# Fitting a nanobody to 4a-hydroxytetrahydrobiopterin dehydratase

How can a binder cover hydrophobic side chains when charged ones lie right beside them? This site on 4a-hydroxytetrahydrobiopterin dehydratase mixes alanine, leucine and valine with aspartate and glutamate, across helices and a terminal loop. Burying nonpolar surface is generally favorable, but taking water away from a carboxylate is costly unless a polar partner replaces it.

Target sequence: MLLPNGWSEVEGRLMREWTFPDFLQAKAFVDAVSELCEVQQHHAEFHFGWGYAIIESYTHDQQCITQLDIDLATAINQLEVEA

Starting nanobody sequence: QVQLVESGGGLVQAGDSLRLSCAASGRTSIISAVAWFRQAPGKEREFVAAISWNANLTYYADSVRGRFTISKDNAKNTVNLRMNSLKSEDTAIYYCAARADPRFSFLLPPGNADYWGQGTQVTVSS

In silico complex, binder last:
Amino acid sequence: MLLPNGWSEVEGRLMREWTFPDFLQAKAFVDAVSELCEVQQHHAEFHFGWGYAIIESYTHDQQCITQLDIDLATAINQLEVEA
Amino acid sequence: QVQLVESGGGLVQAGDSLRLSCAASGRTSIISAVAWFRQAPGKEREFVAAISWNANLTYYADSVRGRFTISKDNAKNTVNLRMNSLKSEDTAIYYCAARADPRFSFLLPPGNADYWGQGTQVTVSS
């Protein structure tokens, strides 16, 4: 299975961690991922706090990683944290 | 409210550049995110680009990524869309939209927008 850049398979789930300077940036990132989930009608699980966010995705009704998870991860990779 | 006014639209040739501006006025302190959408004749409104109001986070539709740049001028309460390498497929009315909810710092689906501008026409002739 070809994983998007930066993502790993962990216990049957697609997972990636990001680091940020503070809580504001981490929450903004999670808010943006939440919007992507709504657009794609496929939802991830979020773990975040001061300076980090971890996104996990898998397809519950298939009990595995599917193309839906790959598509969501690819879109998340296209969020740009910029000046 | 909040008032949003787009400007900078016009008629250009394929390959040209344009810069759209979205000026926000009124109670702008409640704006949490801004996005551009566009609607071509006979088509549904589609997402173009988004920017968080207080974070340096942006996102682009696949069709414009690498050609368009969204940016914010905090001093002027404006959000700009610089459109390079314009194609005839970019012809549309361009709308600025804002989310005014401090709990949410991004805007992608049009249904999450709280305020809309009136639109500015961009026409790209080949």
């Amino acid at each position: 299975m070809l994983l998007p850049n930066g993502w790993s398979e962990v216990e049957g789930r697609l997972m990636r961690e990001w680091t940020f300077p503070d809580f504001l940036q981490a929450k903004a990132f999670v808010d943006a991922v939440s919007e992507l989930c709504e657009v794609q009608q496929h939802h991830a699980e979020f773990h975040f706090g001061w300076g980090y966010a971890i996104i996990e995705s898998y397809t519950h009704d298939q009990q595995c990683i599917t193309q839906l998870d790959i598509d969501l991860a690819t879109a998340i990779n296209q969020l740009e944290v910029e000046a | 409210q909040v008032q949003l006014v787009e400007s900078g639209g016009g008629l250009v040739q394929a390959g040209d550049s344009l810069r759209l501006s979205c000026a926000a006025s009124g109670r702008t302190s409640i704006i949490s995110a801004v996005a551009w959408f566009r609607q071509a004749p006979g088509k549904e409104r589609e997402f173009v680009a988004a920017i968080s109001w207080n974070a340096n986070l942006t996102y682009y539709a696949d069709s414009v990524r690498g050609r368009f740049t969204i940016s914010k001028d905090n001093a002027k309460n404006t959000v700009n869309l610089r459109m390079n390498s314009l194609k005839s497929e970019d012809t549309a009315i361009y709308y600025c939209a804002a989310r005014a909810d401090p709990r949410f710092s991004f805007l992608l689906p049009p249904g999450n927008a709280d305020y809309w501008g009136q639109g500015t026409q961009v026409t790209v002739s080949s």

All structures here are computed, so every effect on binding is a prediction rather than a measurement. Residues are numbered sequentially along each chain, without an antibody numbering scheme. The nanobody meets the site mainly through its CDR2 and CDR3 loops. Each candidate makes substitutions in the running best, initially the starting nanobody, and is compared with it.

## 1. Pro109→Leu

Pro109, in CDR3, rests against the target's Glu35 and Val39. With leucine in its place, predicted binding is improved, and this candidate becomes the running best.

Leu109 packs against Val39 alone, so the contacts do not explain the gain. Leucine may fit the helix surface better, or removing proline may relax the loop.

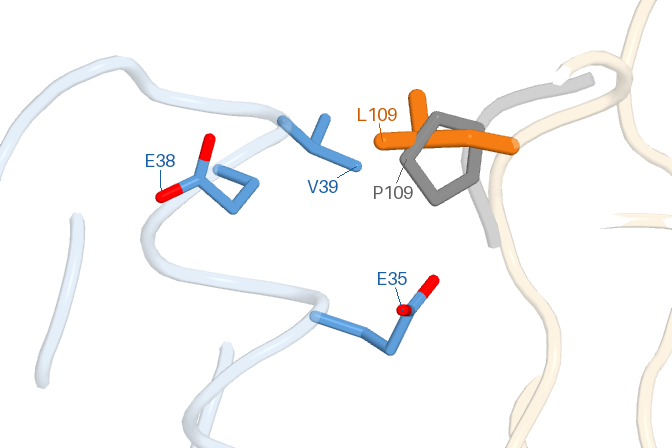
Pro109→Leu, with the old side chain in gray, the new one in orange, and target residues Glu35, Glu38 and Val39 in blue. The close-ups each come from a single predicted structure, whose polar contacts are dashed; the text follows the consensus of the predictions, so the two can differ.

## 2. Asn56→Lys, Arg103→Asp and Ser105→Thr

In CDR2, Asn56 lies against target Glu82 and makes backbone hydrogen bonds to it and to Gln25. In CDR3, the Arg103 backbone bonds to target Lys27, and Ser105 bonds to Asp31 through both backbone and side chain. The modelled interaction gets stronger, and all three substitutions are carried forward.

Lys56 keeps the Glu82 contacts and trades Gln25 for the backbone of target Ala83. Asp103 only grazes the target, while Thr105 both hydrogen-bonds to Asp31 and packs against it. Leu109 also reaches target Glu38. No single substitution can be credited from this comparison.

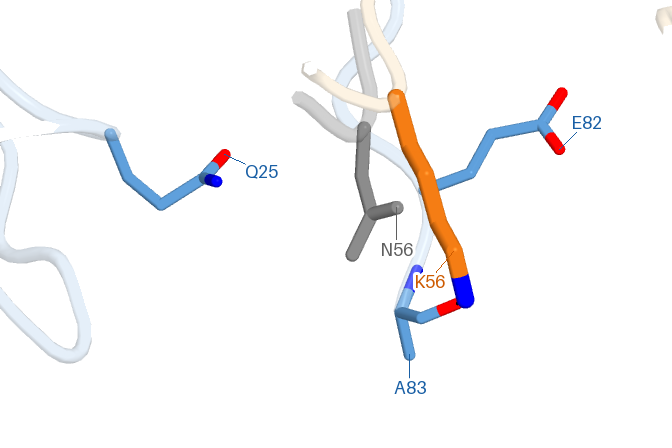
Asn56→Lys beside target residues Gln25, Glu82 and Ala83.

## 3. Lys56→Asn

This candidate removes the lysine that touches target Glu82 and Ala83. Predicted binding is essentially unchanged, and the running best keeps Lys56.

Asparagine preserves the backbone pairing and packing with Glu82. Lysine's charge therefore seems dispensable, which suggests that the previous gain comes from position 103, position 105 or both.

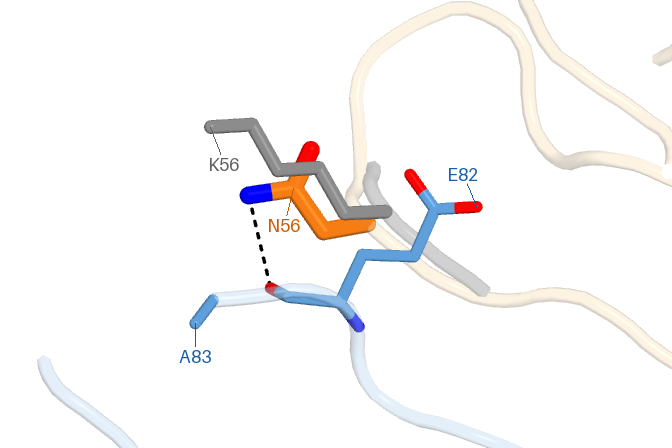
Lys56→Asn with target residues Glu82 and Ala83.

## 4. Asn54→Arg, Lys56→Asn and Leu109→Pro

Asn54 in CDR2 just brushes target Gln25, Lys56 meets Glu82 and Ala83, and Leu109 covers Glu38 and Val39. Together the substitutions are predicted to destabilize the complex severely, and they are set aside.

The model cannot place this nanobody reliably, leaving no contacts to interpret. Since Asn56 is neutral alone, suspicion falls on the restored proline, the bulky Arg54 or both.

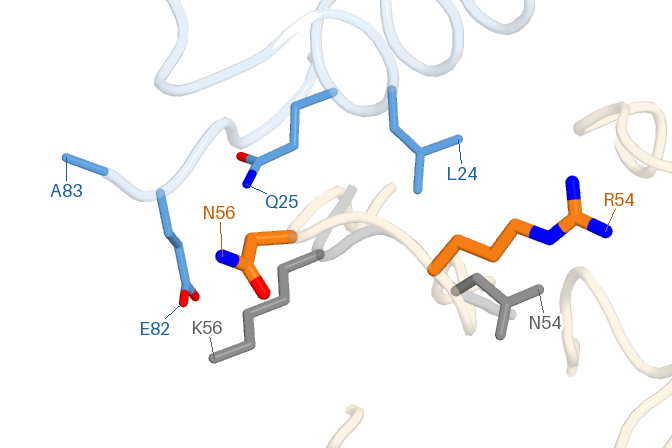
Lys56→Asn and Asn54→Arg near target residues Leu24, Gln25, Glu82 and Ala83.

## 5. Ala55→His, Lys56→Asn and Thr58→Arg

All three positions lie in CDR2. Ala55 scarcely reaches target Gln25 and Ala28, Lys56 contacts Glu82 and Ala83, and Thr58 pairs backbone to backbone with Glu80. The combination is predicted to boost binding and becomes the running best.

His55 now packs against Gln25 and Ala28, while Asn56 retains only its packing with Glu82. Arg58 keeps the backbone bond, lies along Glu80 and forms a salt bridge with it. A long cationic side chain plausibly suits this acidic loop, although His55 may also contribute.

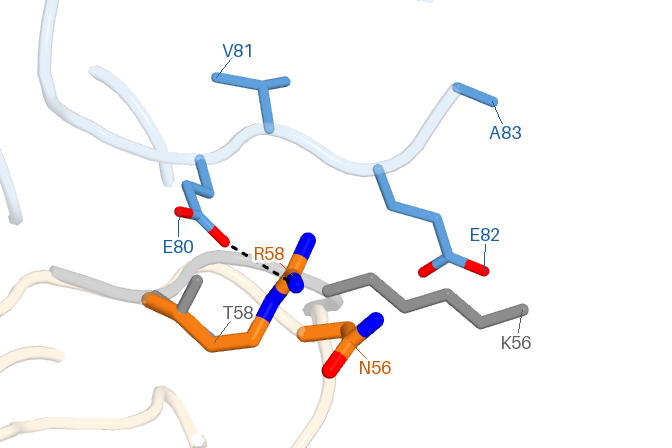
Thr58→Arg and Lys56→Asn along target residues Glu80, Val81, Glu82 and Ala83.

## 6. Leu57→Tyr, Arg58→Tyr and Phe106→His

Leu57 in CDR2 sits against target Ala28 and Val81, Arg58 pairs with Glu80, and Phe106 in CDR3 covers Ala32 and Leu79. Predicted binding is sharply reduced, so the running best stands.

No dependable bound arrangement emerges. Crowding at 57, loss of charge at 58 and a polar ring on a nonpolar patch at 106 are all possible causes.

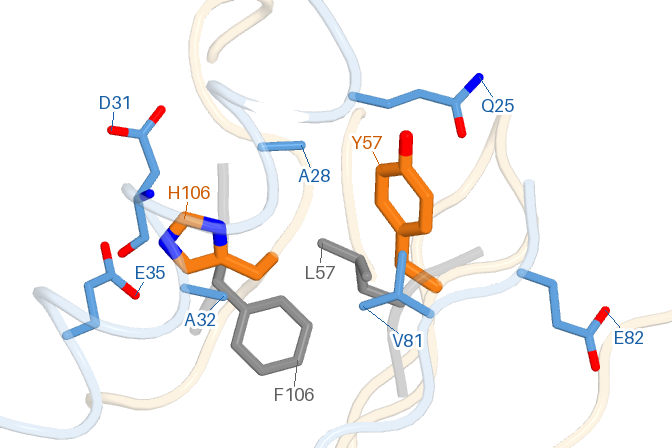
Leu57→Tyr and Phe106→His among target residues including Ala28, Ala32 and Val81.

## 7. Asn56→Lys, Arg58→Asn and Phe106→Trp

Asn56 leans on target Glu82, Arg58 forms the Glu80 salt bridge, and Phe106 contacts Ala32 and Leu79. The predicted effect is strongly negative, and nothing is kept.

Lys56 and Asn58 both hydrogen-bond to Glu82, but the salt bridge disappears. Trp106 retains phenylalanine's partners and adds target Asp31, while the binder's Phe104 settles against Asp31 and Ser34. Extra contacts evidently need not mean a better fit: the lost charge, and perhaps strain around the larger ring, may outweigh them.

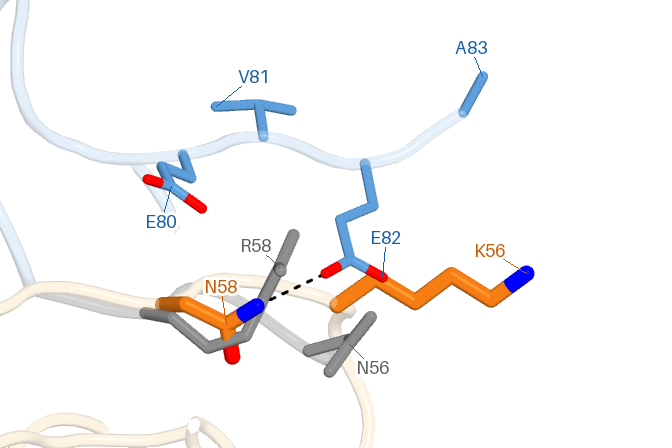
Arg58→Asn and Asn56→Lys beside target residues Glu80 through Ala83.

## 8. Arg58→Trp, Tyr59→Phe and Arg99→Asn

Arg58 and CDR3's Arg99 form salt bridges with target Glu80 and Glu35, respectively. Tyr59 in CDR2 nestles against target Leu36, Gln78 and Leu79. The modelled interaction gets much weaker, and the candidate is dropped.

Trp58 spreads over Glu80, Val81 and Glu82, and Phe59 keeps tyrosine's partners, but Asn99 makes no lasting contact. Losing both salt bridges is a likely cause, though the effects cannot be separated.

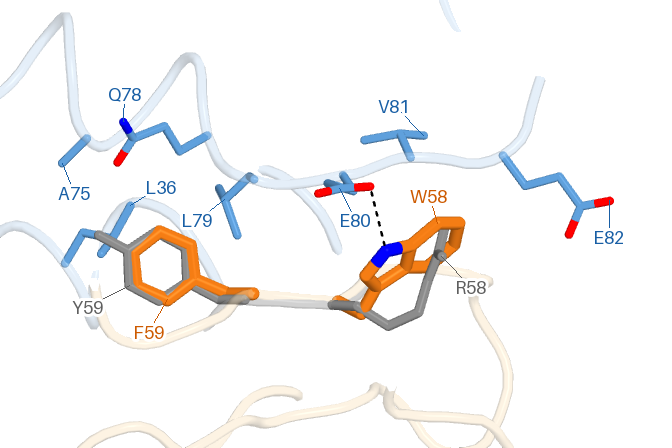
Arg58→Trp and Tyr59→Phe with target residues including Leu36, Gln78, Leu79 and Glu80.

## 9. Leu107→Glu

Leu107 in CDR3 makes only glancing contact with target Glu35. This lone substitution is predicted to diminish binding greatly and is not retained.

The nanobody's placement becomes uncertain. A new carboxylate near target Glu35 and Glu38 may be repelled, or leucine may be needed to support the loop's shape. Either way, a residue with little target contact can still matter.

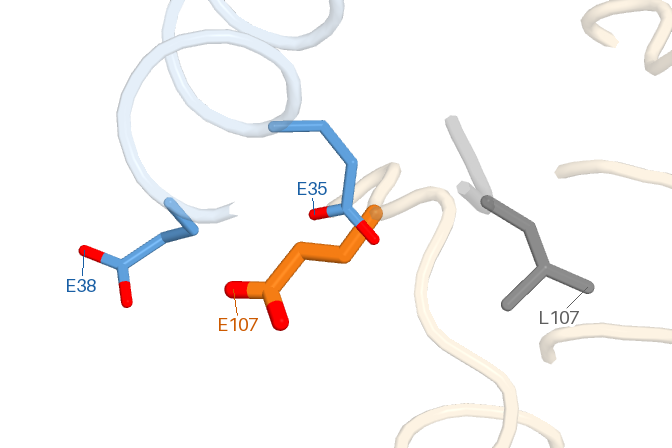
Leu107→Glu, with the candidate laid onto the running best's pose, near target residues Glu35 and Glu38.

## 10. Arg58→Thr, Asp103→Arg and Phe106→Leu

Arg58 engages target Glu80, the Asp103 backbone bonds to Lys27 in the running best, and Phe106 spans Ala32 and Leu79. Predicted binding is greatly reduced, leaving the running best in place.

Thr58 keeps only the backbone bond, Arg103 loses Lys27, and Leu106 holds Ala32 and gains a backbone bond to Glu35 but misses Leu79. The binder's Thr105 and Asn112 also lose their hydrogen bonds to Asp31 and Glu35. This suggests a disturbance across CDR3 on top of the missing salt bridge.

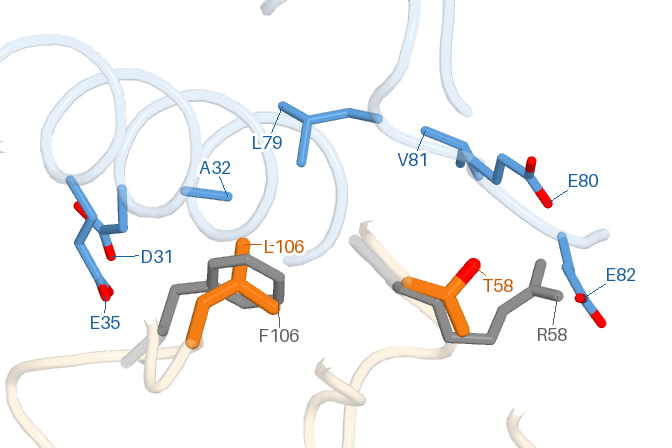
Arg58→Thr and Phe106→Leu with target residues including Ala32, Glu35, Leu79 and Glu80.

## 11. Arg58→Thr

Here the arginine that packs and pairs with target Glu80 is replaced on its own. The modelled interaction gets weaker, so Arg58 stays.

Thr58 keeps the backbone pairing and offers Glu80 a side-chain hydrogen bond, which apparently cannot replace arginine's charge and packing. Framework residue Tyr60 also loses touch with Glu80. The decline is smaller than in candidate 10, implying that the substitutions at 103, 106 or both add to that loss.

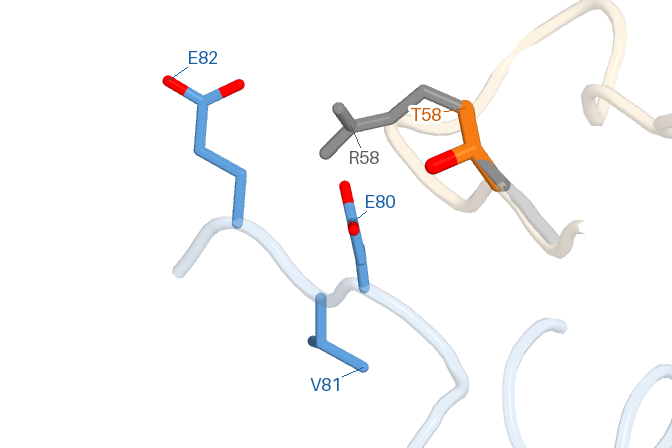
Arg58→Thr next to target residues Glu80, Val81 and Glu82.

## 12. His55→Tyr

His55 lies against target Gln25 and Ala28. With tyrosine there, the predicted effect is about neutral, and the running best retains histidine.

Tyr55 keeps both contacts and extends to target Leu24. Either ring seems able to cover this patch, with no evident benefit from the longer reach.

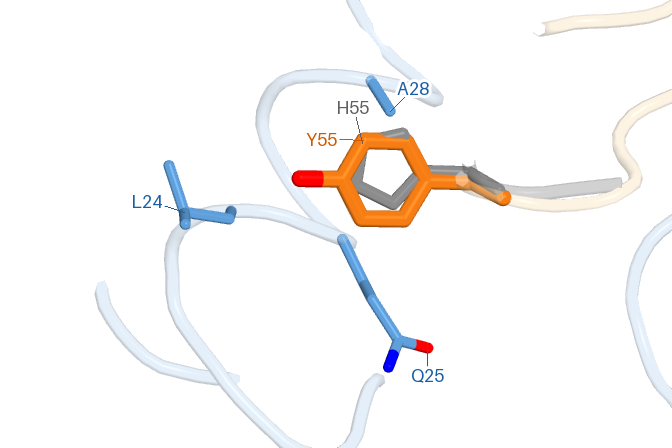
His55→Tyr against target residues Leu24, Gln25 and Ala28.

## 13. Pro102→Asp, Phe106→Ile and Asn112→Thr

Within CDR3, Pro102 skims target Lys27, Phe106 rests on Ala32 and Leu79, and Asn112 hydrogen-bonds to Glu35. This set is predicted to destabilize the complex markedly and is discarded.

Asp102 finds no stable partner, Ile106 exchanges Leu79 for Glu35, and Thr112 hardly reaches Glu35. The hydrogen bonds from Asp103 to target Lys27 and from Thr105 to Asp31 also vanish. Removing both a rigid proline and an aromatic ring may change how the loop sits.

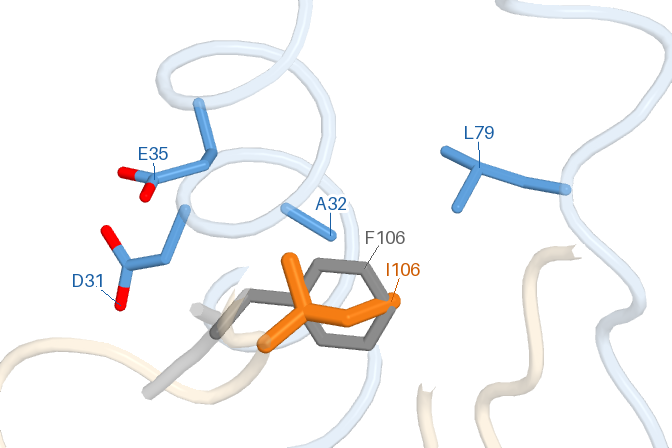
Phe106→Ile with target residues Asp31, Ala32, Glu35 and Leu79.

## 14. Arg99→Gln, Phe104→Leu and Asn112→Glu

Arg99 and Asn112 both engage target Glu35, while Phe104, also in CDR3, lightly touches Asp31. The modelled interaction becomes far weaker, and the running best is unaltered.

Leu104 packs against Glu35, but neither Gln99 nor Glu112 holds a steady contact. The likely problem is that Glu35 loses these polar partners just as the loop facing it becomes more negative.

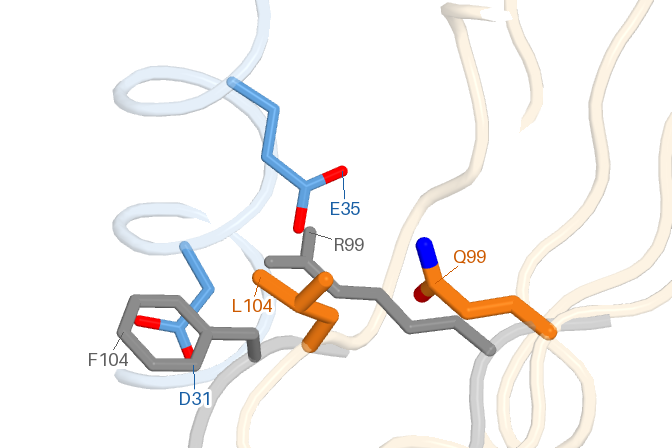
Phe104→Leu and Arg99→Gln near target residues Asp31 and Glu35.

## 15. Tyr59→Phe, Phe106→Ile and Leu107→Lys

Tyr59 contacts target Leu36, Gln78 and Leu79, Phe106 covers Ala32 and Leu79, and Leu107 grazes Glu35. The substitutions are predicted to diminish binding steeply, and none is adopted.

The nanobody docks differently. Phe59 keeps tyrosine's partners and adds target Ala75, but Ile106 moves to Val39 and Lys107 ends up near Asp71. The original hydrophobic pair at 106 and 107 may help set the orientation, although this candidate does not isolate it.

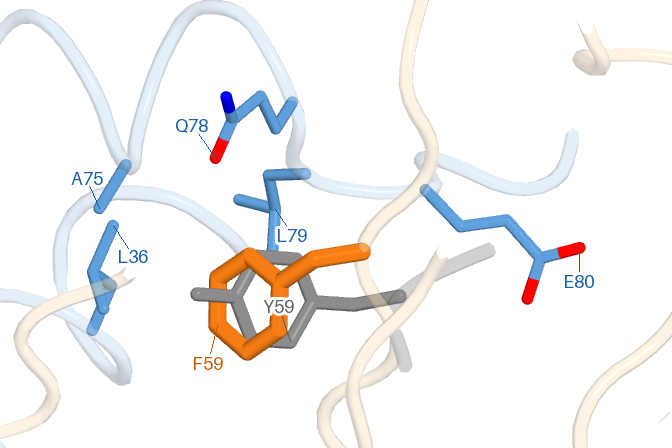
Tyr59→Phe among target residues Leu36, Ala75, Gln78, Leu79 and Glu80.

## 16. Ala33→Ser, Thr105→Ser and Pro110→Asp

Ala33 in CDR1 and Pro110 in CDR3 have no consistent target contact, whereas Thr105 packs and hydrogen-bonds with target Asp31. Predicted binding is reduced, and the candidate is not kept.

Ser33 remains uninvolved, and Ser105 touches target Ala28 and bonds to Asp31 through its backbone. Asp110 puts a negative charge close to Glu35. The Arg99 salt bridge is lost, and Phe106 slides from Ala32 and Leu79 onto Asp31 and Glu35. Repulsion could drive this rearrangement, though the other substitutions may share in it.

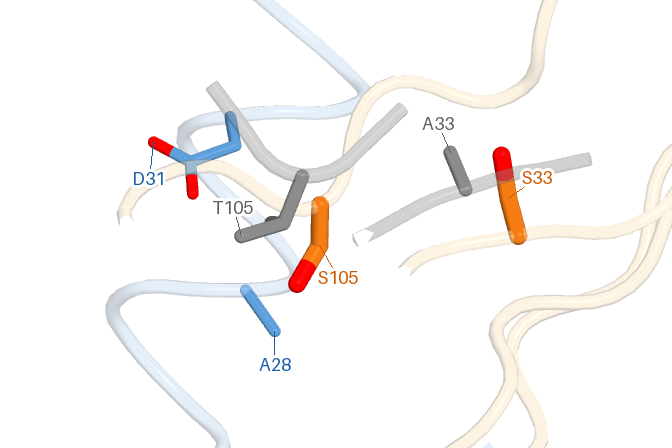
Thr105→Ser and Ala33→Ser with target residues Ala28 and Asp31.

## The resulting design and what the site favors

Candidate 5 is the overall best, with predicted binding greatly improved over the start. It carries Ala55→His, Thr58→Arg, Arg103→Asp, Ser105→Thr and Pro109→Leu, and position 56 is back to asparagine.

Final nanobody sequence: QVQLVESGGGLVQAGDSLRLSCAASGRTSIISAVAWFRQAPGKEREFVAAISWNHNLRYYADSVRGRFTISKDNAKNTVNLRMNSLKSEDTAIYYCAARADPDFTFLLLPGNADYWGQGTQVTVSS

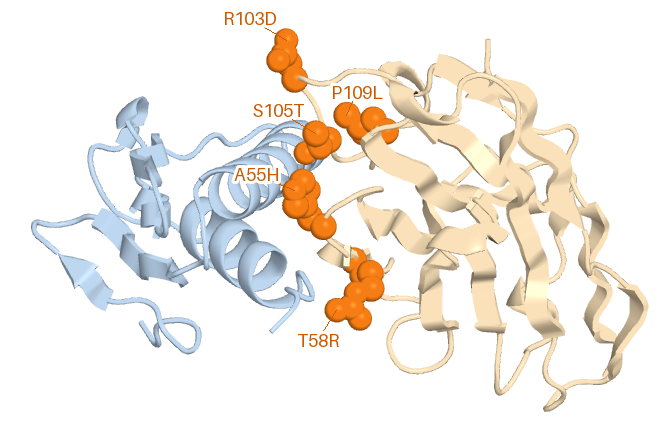
The whole final complex, with the target in pale blue, the binder in pale orange and side chains that differ from the start as orange spheres.

The predictions favor a binder that covers the nonpolar surface while giving nearby carboxylates a partner. On the binder, Leu57, Tyr59, Phe106, Leu108 and Leu109 cover the target's Ala28, Ala32, Leu36, Val39, Leu79 and Val81. Leucine is preferred to proline at 109. Phenylalanine is the safest choice at 106, since every candidate replacing it fares much worse, though always alongside other substitutions.

Around that patch, the models favor Arg58 facing target Glu80, Arg99 and Asn112 facing Glu35, and a hydroxyl from Thr105 facing Asp31. Of these, only Arg58 is tested alone. There is more freedom at 55, which accepts histidine or tyrosine, and at 56, which accepts asparagine or lysine.

The predictions argue against giving up the salt bridges, even for broader packing, and against acidic side chains near target Glu35, most directly at binder position 107 and more tentatively at 110 and 112. That caution is local, since the best design carries Asp103 near the target's Lys27.